Changing a nanobody against a DeoR family regulator

A positively charged lysine stands out among the largely nonpolar strand residues of this site, with acidic helix residues on one side and a glycine-containing loop on the other. The target is a DeoR family transcriptional regulator from Vibrio taketomensis, possibly a single domain of it, and the binder is a 118-residue nanobody. All structures and effects described here come from computation, not from experiment.

Target sequence: MLAQQRKSIIEAMVKEKGSLKVSDLSEEFNVSQETIRRDIDKLQEECTNIVKIHGGVCYVSDNGVPSTVRKNLLVEEKLELAKISFFN

Starting nanobody: EVQLVESGGGLVQAGGSLRLSCAASGSSYGYNFPRWYRQAPGKQRELVASINDTGYTRYVDSVKGRFTISRDNAENTLYLQMNSLKPEDTAVYYCWDISDYGGIKVYWGQGTQVTVSS

Folding the sequences together gives this model.
């Protein structure tokens, strides 16, 4: 699988799932974690909706809200977002 | 708890310059993947500029060549140099960072008003 094809699939997966771990992607594609980190670095440069985080990658809306925060908020995280008052 | 604080906003004439700063409270906080956003009256908040951990920068098309994002790791400060300002740049400017320490968290500053008069 070409590196460009792998990056495109990772982008689609992160958009769908909200966030993914480097270890899970390494296993999925049967490549080293360093290869996955390199792909994430390039994706982040190419797409403003892709953001590197510790141990993984997440999808962020055009407004700066991570998908996992919007879709699968924990009670604690929802309370913190309400206090900030920057969302919607 | 981390707090981001913007400064450097104000009223400036078209063609002028401003430099925004964003400082993080707490001595242990380092910026991860910081960004500047802005929100003009009646519009949705939009990304203005970002800088990654290797120094790669990205800008919205309307500010390319006029704005420069930078960071000073020694001072733990994020900057936005804004040159050749236009009335269309009038907005509240927010700094932003993201961390996964204890779960995914987004940090916003309170915002600083930039007003560009014609």
């Amino acid at each position: 699988m070409l590196a460009q094809q792998r990056k495109s699939i990772i982008e689609a997966m992160v958009k769908e799932k909200g966030s993914l771990k480097v270890s899970d992607l390494s296993e999925e594609f049967n490549v080293s974690q360093e290869t996955i980190r390199r792909d994430i670095d390039k994706l982040q440069e190419e797409c403003t909706n892709i953001v590197k985080i510790h141990g993984g990658v997440c999808y962020v809306s055009d407004n700066g809200v991570p998908s996992t925060v919007r879709k699968n908020l924990l009670v604690e995280e929802k309370l913190e977002l309400a206090k900030i008052s920057f969302f919607n | 708890e981390v707090q981001l604080v913007e400064s450097g906003g104000g009223l400036v004439q078209a063609g002028g310059s401003l430099r925004l700063s964003c400082a993080a409270s707490g001595s242990s906080y380092g910026y991860n993947f910081p960004r500047w956003y802005r929100q003009a009256p009646g519009k949705q908040r939009e990304l203005v500029a970002s800088i990654n951990d290797t120094g790669y920068t990205r800008y919205v098309d309307s500010v390319k060549g006029r704005f420069t994002i930078s960071r000073d790791n020694a001072e733990n400060t994020l900057y936005l140099q804004m040159n050749s300002l236009k009335p269309e740049d009038t907005a509240v400017y927010y700094c932003w960072d993201i961390s996964d320490y204890g779960g995914i968290k987004v940090y916003w500053g309170q915002g600083t008003q930039v007003t560009v008069s014609s």

Numbering is sequential along each chain and follows no antibody scheme. Each variant is compared with the parent sequence, meaning the best design up to that point.

What does I104R do in the nanobody's CDR3?

Predicted binding is unchanged. Ile104 packs against target Ile53, Pro66, Thr68 and Val69, whereas arginine lies against Ile53 and Cys58. Its long aliphatic stem may stand in for some of the lost packing. The parent sequence stays as it is.

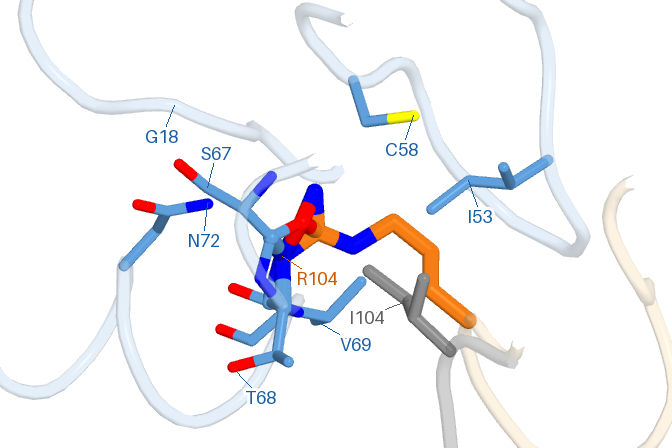
I104R near target Ile53, Cys58, Thr68 and Val69, with the old side chain gray, the new one orange and target residues blue. The close-ups each come from a single predicted structure, whose polar contacts are dashed; only those that persist from model to model count as bonds in the text.

How does N52P fare in CDR2?

The change is predicted to be neutral and is not kept. Asn52 only grazes Gln44 and Glu45 on the target's helix, and proline grazes Gln44, so there seems to be little to lose. Nanobody Phe33 gains a contact with target Ile53, without evident benefit.

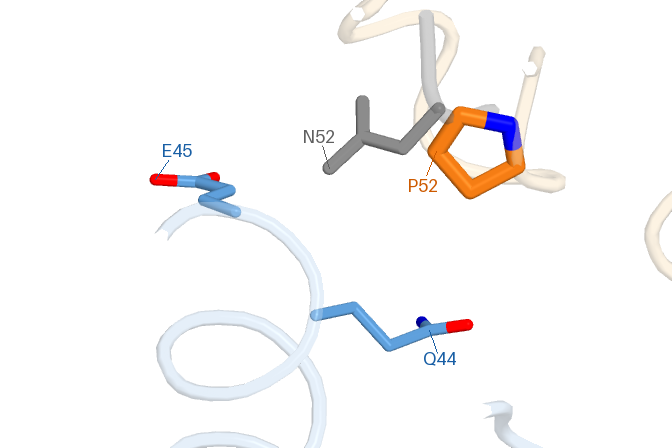
N52P beside target Gln44 and Glu45.

What follows from W96L in CDR3?

This variant is predicted to bind worse and is dropped. Trp96 rests against target Val60 and Gly64 and hydrogen bonds to the Gly64 backbone. Leucine is smaller and has no side-chain donor, which may be why the model finds no reliable arrangement for the complex.

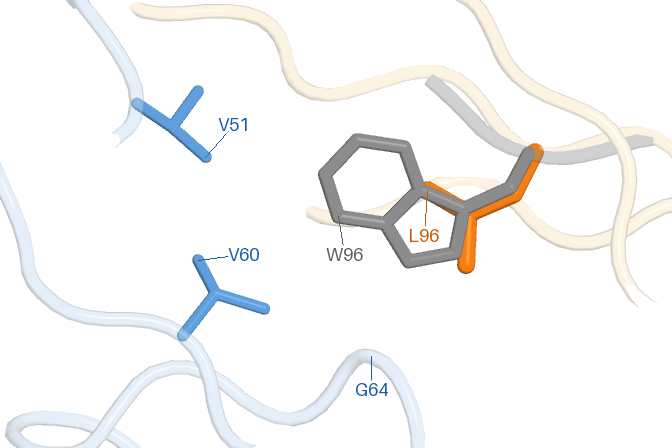
W96L, laid onto the earlier design's pose, with target Val51, Val60 and Gly64.

What is the effect of I98M, also in CDR3?

Predicted binding stays about the same. Ile98 touches target Ile53, while the longer, flexible methionine reaches Val51, Cys58, Val60 and Pro66. Nanobody Ile104 loses Pro66 at the same time, so packing may be partly traded between neighbors. Isoleucine is retained.

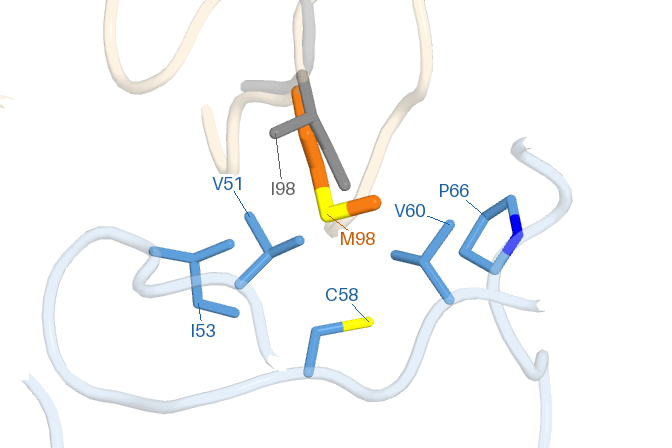
I98M among target Val51, Ile53, Cys58, Val60 and Pro66.

How does the design respond to R35L in CDR1?

The change is computed to be unfavorable. Arg35 donates a hydrogen bond to the backbone of Thr48, in a target loop. A leucine side chain cannot do this, and the variant has no dependable pose, so any reading of its contacts is uncertain. Arginine stays.

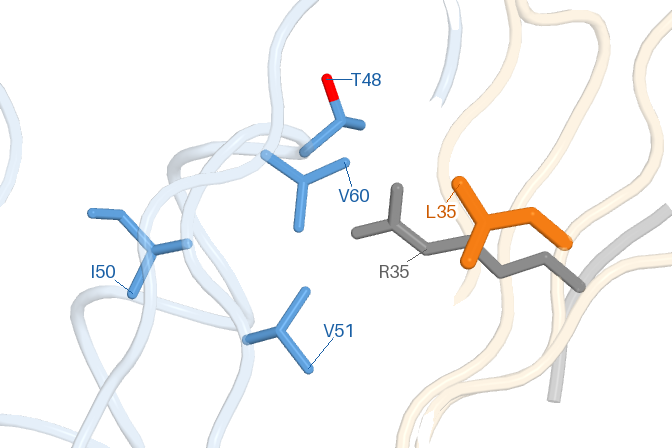
R35L near target Thr48, Ile50, Val51 and Val60.

What happens with Y56V in CDR2?

It is predicted to be neutral. Tyr56 leans on target Glu45, and the shorter valine makes no lasting contact. Nanobody Phe33 meanwhile exchanges target Val51 for Ile53. The ring's contact with the helix appears dispensable, but the change is not adopted.

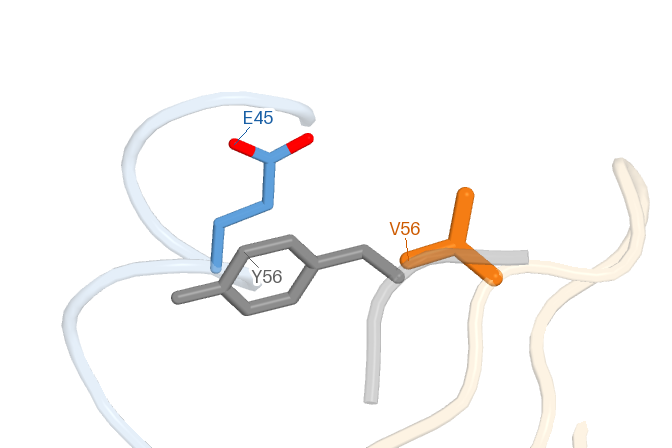
Y56V next to target Glu45.

Where does D53V, in CDR2, lead?

The variant is less likely to bind, by the model, and is set aside. Asp53 forms a salt bridge with target Lys52, the site's prominent lysine, while lying close to the like-charged target Asp41. Valine removes both attraction and repulsion, and no trustworthy pose results. The salt bridge probably outweighs the nearby negative charge.

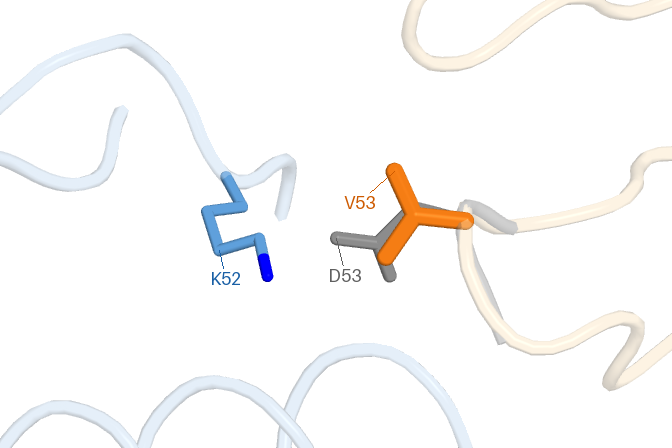
D53V, laid onto the earlier design's pose, with target Lys52.

What comes of R58S in CDR2?

Predicted binding is improved. Arg58 hydrogen bonds to the backbone of target Glu45 and rests on Thr48, while serine has no persistent contact. Nanobody Phe33 picks up target Ile53, but it also does so in neutral variants, so the contacts do not explain the gain. Holding a long, flexible arginine here may cost more than it returns. R58S enters the parent sequence.

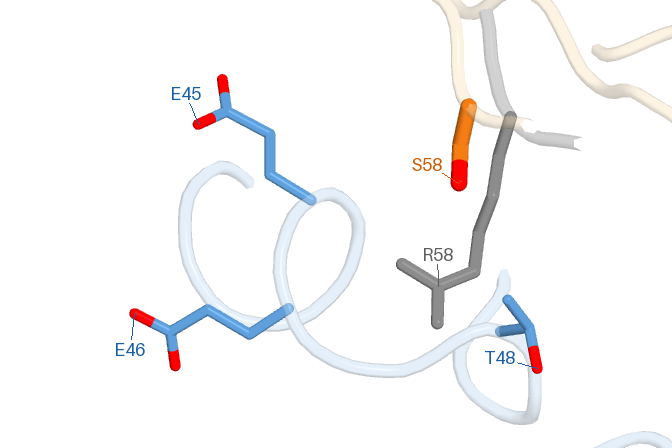
R58S near target Glu45, Glu46 and Thr48.

What does K105Q do in CDR3?

Predicted binding is unchanged. Neither lysine nor glutamine stays in touch with the target, so removing this positive charge seems to matter little. The parent sequence still carries only R58S.

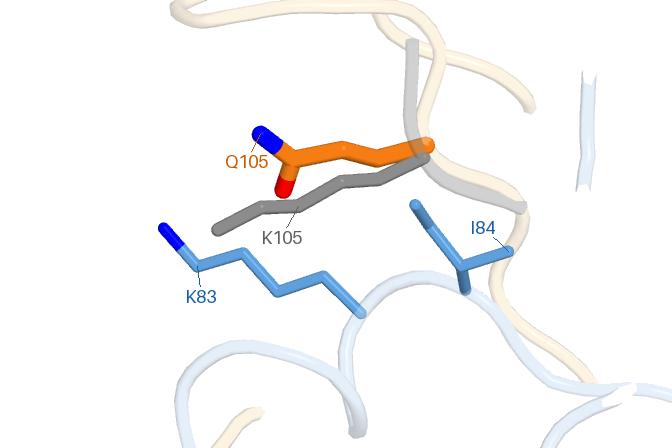
K105Q near target Lys83 and Ile84, with the old binder laid onto the new pose.

How does F33N fare in CDR1?

This variant is predicted to bind far better. Phe33 lies against target Lys52 and Ile53, whereas asparagine packs on Val51 and hydrogen bonds to the Lys52 backbone. Nanobody Asn32 now bonds to that backbone too, and Ile98 gains target Val51 and Cys58, although Asp100 loses its packing on Ile53.

A small amide can pair with a strand's backbone groups as a phenyl ring cannot, and removing the ring may let neighboring residues settle closer. The parent sequence becomes F33N+R58S.

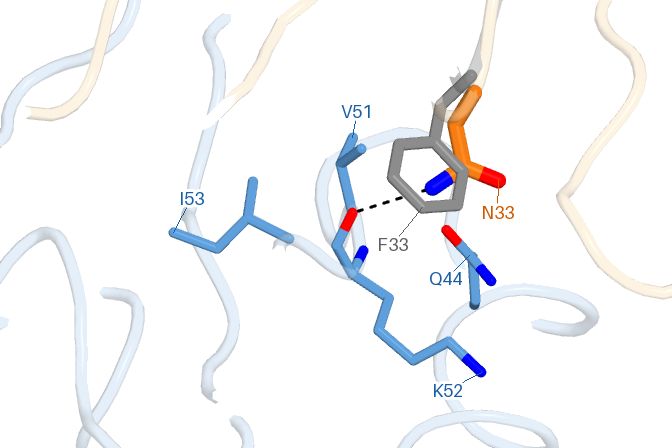
F33N with target Gln44, Val51, Lys52 and Ile53.

What is the effect of D100A in CDR3?

The change is computed to be neutral and is not carried forward. In the present parent sequence, Asp100 merely brushes target Ile53 and His54, and alanine brushes His54. The carboxylate apparently contributes little from this marginal position.

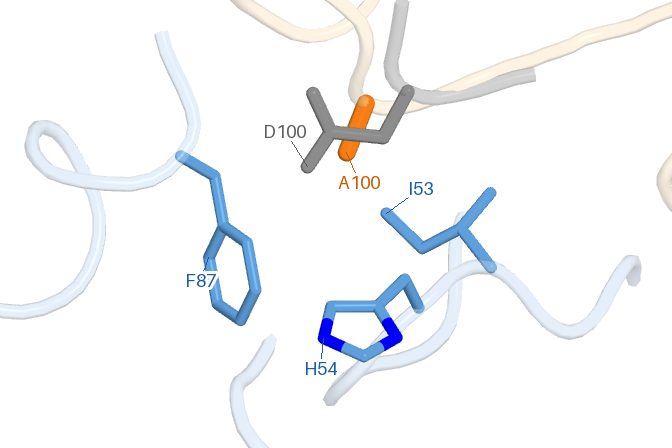
D100A near target Ile53 and His54.

What happens with I98F in CDR3?

Predicted binding is reduced. Phenylalanine keeps isoleucine's contacts with target Val51, Ile53 and Cys58 and adds Val60 and Pro66, but the nanobody shifts on the target. Its Arg35 gains hydrogen bonds to the backbone of target Val60 and Ser61, and its Tyr37 to that of Asp62. In exchange, Asn33 loses its bond to target Lys52, Arg45 loses its bond to Asn63, and Tyr37 leaves Gly64.

Since flexible methionine is tolerated in the earlier background, the rigid ring may be too bulky to fit without displacing other contacts. Ile98 remains.

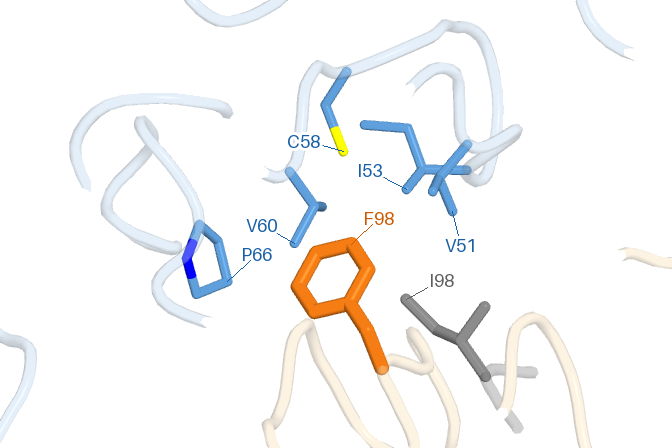
I98F among target Val51, Ile53, Cys58, Val60 and Pro66.

What does W96L do in the F33N+R58S background?

It is predicted to be strongly deleterious and is not kept. Trp96 here covers target Val51, Val60 and Gly64 and bonds to the Gly64 backbone, while leucine retains only the packing on Gly64. Nanobody Asn33 loses its backbone bond to target Lys52, and Ile98 trades Ile53 and Cys58 for Val60. New contacts from Asp53 to target Gln44 and from Asp100 to target Ile53 do not compensate. Both backgrounds suggest that the indole's breadth and its hydrogen bond donor help seat the nanobody.

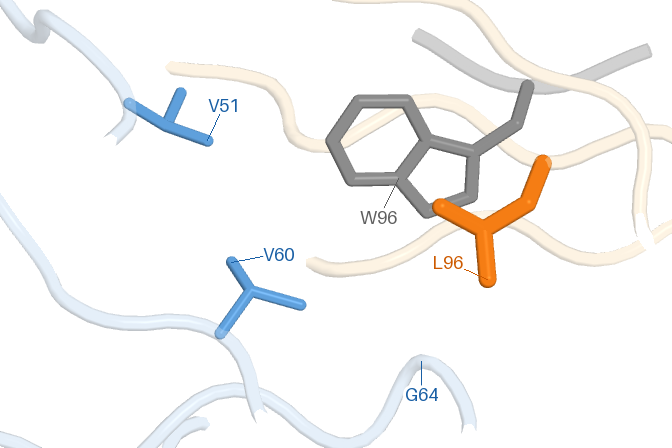
W96L with target Val51, Val60 and Gly64.

How does the design respond to S99L in CDR3?

Predicted binding is essentially unchanged. Ser99 only skims target Ile53, and leucine finds no stable contact. Extra nonpolar bulk seems to have nothing to rest on here, and the parent sequence keeps its serine.

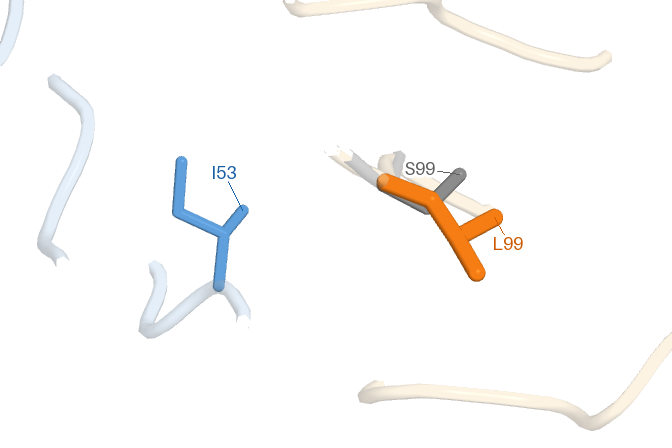
S99L near target Ile53.

What follows from D53S in CDR2?

The variant is predicted to bind worse and is dropped. The salt bridge to target Lys52 disappears, and serine makes only glancing contact with Gln44 and Lys52. Nanobody Arg35 and Tyr37 gain contacts along target Val60 to Asp62, but the backbone bonds from Asn33 to Lys52 and from Arg45 to Asn63 are lost, as is Tyr37's packing on Gly64. With both valine and serine unfavorable, the negative charge is probably what matters, and polarity alone seems insufficient.

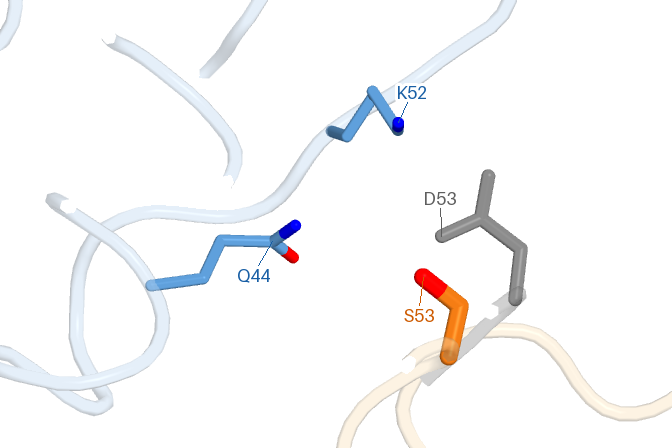
D53S beside target Gln44 and Lys52.

Where does R35K, in CDR1, lead?

The variant is much less likely to bind, by the model. Lysine keeps the positive charge but loses the hydrogen bond to the target's Thr48 backbone, only just reaching Thr48 and Val51. Nanobody Trp96 also loses target Val51. Taken with the leucine result, this suggests that the position needs arginine's reach and flat guanidinium group. Arg35 is retained.

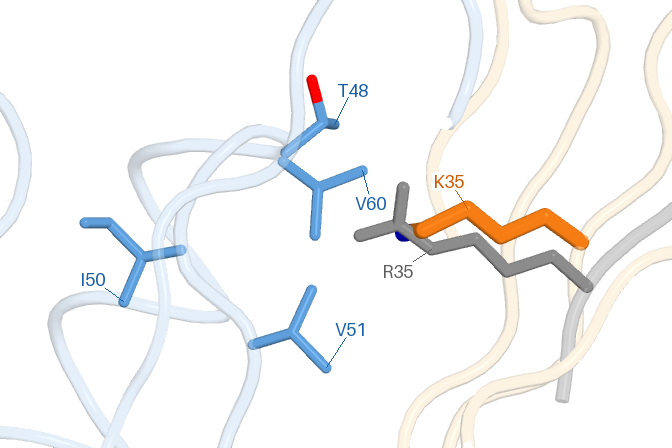
R35K near target Thr48, Ile50, Val51 and Val60.

What comes of S99D in CDR3?

The change is predicted to be beneficial. Where serine skims target Ile53, aspartate hydrogen bonds to the backbone of His54. Nanobody Ile98 gains target Pro66, while Asn33 gives up Val51 and Ile104 gives up Cys58. A carboxylate is a good acceptor for a backbone amide, which could explain why aspartate helps where leucine makes no difference. S99D joins the parent sequence.

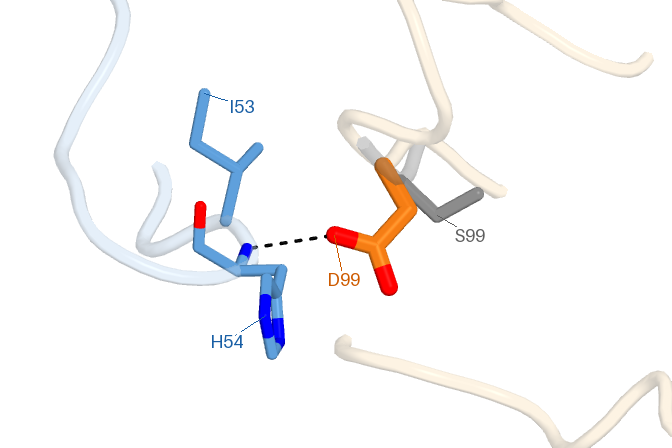
S99D with target Ile53 and His54, the old binder laid onto the new pose.

Which design is best overall?

It is F33N+R58S+S99D, which is predicted to bind far better than the starting nanobody and has a confidently modelled interface.

Final sequence: EVQLVESGGGLVQAGGSLRLSCAASGSSYGYNNPRWYRQAPGKQRELVASINDTGYTSYVDSVKGRFTISRDNAENTLYLQMNSLKPEDTAVYYCWDIDDYGGIKVYWGQGTQVTVSS

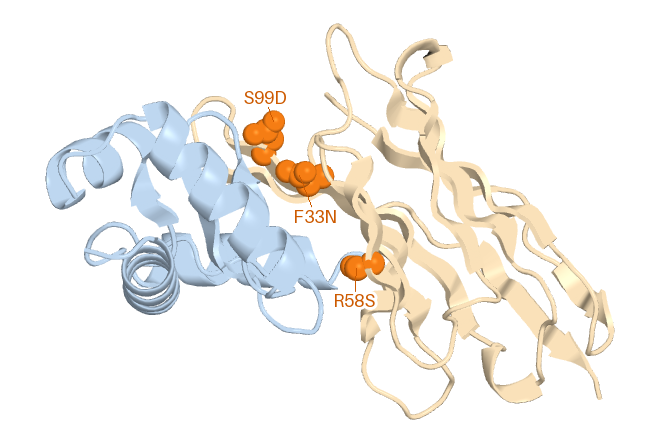
The whole final complex, with the target pale blue, the binder pale orange and the side chains that differ from the start shown as orange spheres.

What does this target want from a binder?

The predictions favor polar groups matched to the target's backbone. Nanobody Asn32 and Asn33 bond to the backbone of Lys52, Arg35 to that of Thr48, Trp96 to Gly64 and Asp99 to His54, and Asn33 also bonds to the target's Gln44. They favor a small amide at binder position 33, arginine at 35, tryptophan at 96, an acceptor such as aspartate at 99, and a negative charge at 53 to meet target Lys52. Position 98 suits a medium-sized nonpolar side chain against target Val51, Ile53, Cys58 and Pro66.

Framework Tyr37, Arg45, Leu47 and Trp108 also touch target loops, though none is varied here. Binder positions 52, 56, 100, 104 and 105 tolerate the single alternative tried at each, and 58 does better with serine than with arginine. The predictions argue against a phenyl ring at 33 or 98, leucine at 96, an uncharged residue at 53, and leucine or even lysine at 35. Added contacts are not reliably favored, especially when they come at the expense of the hydrogen bond from Asn33 to the target's Lys52 backbone.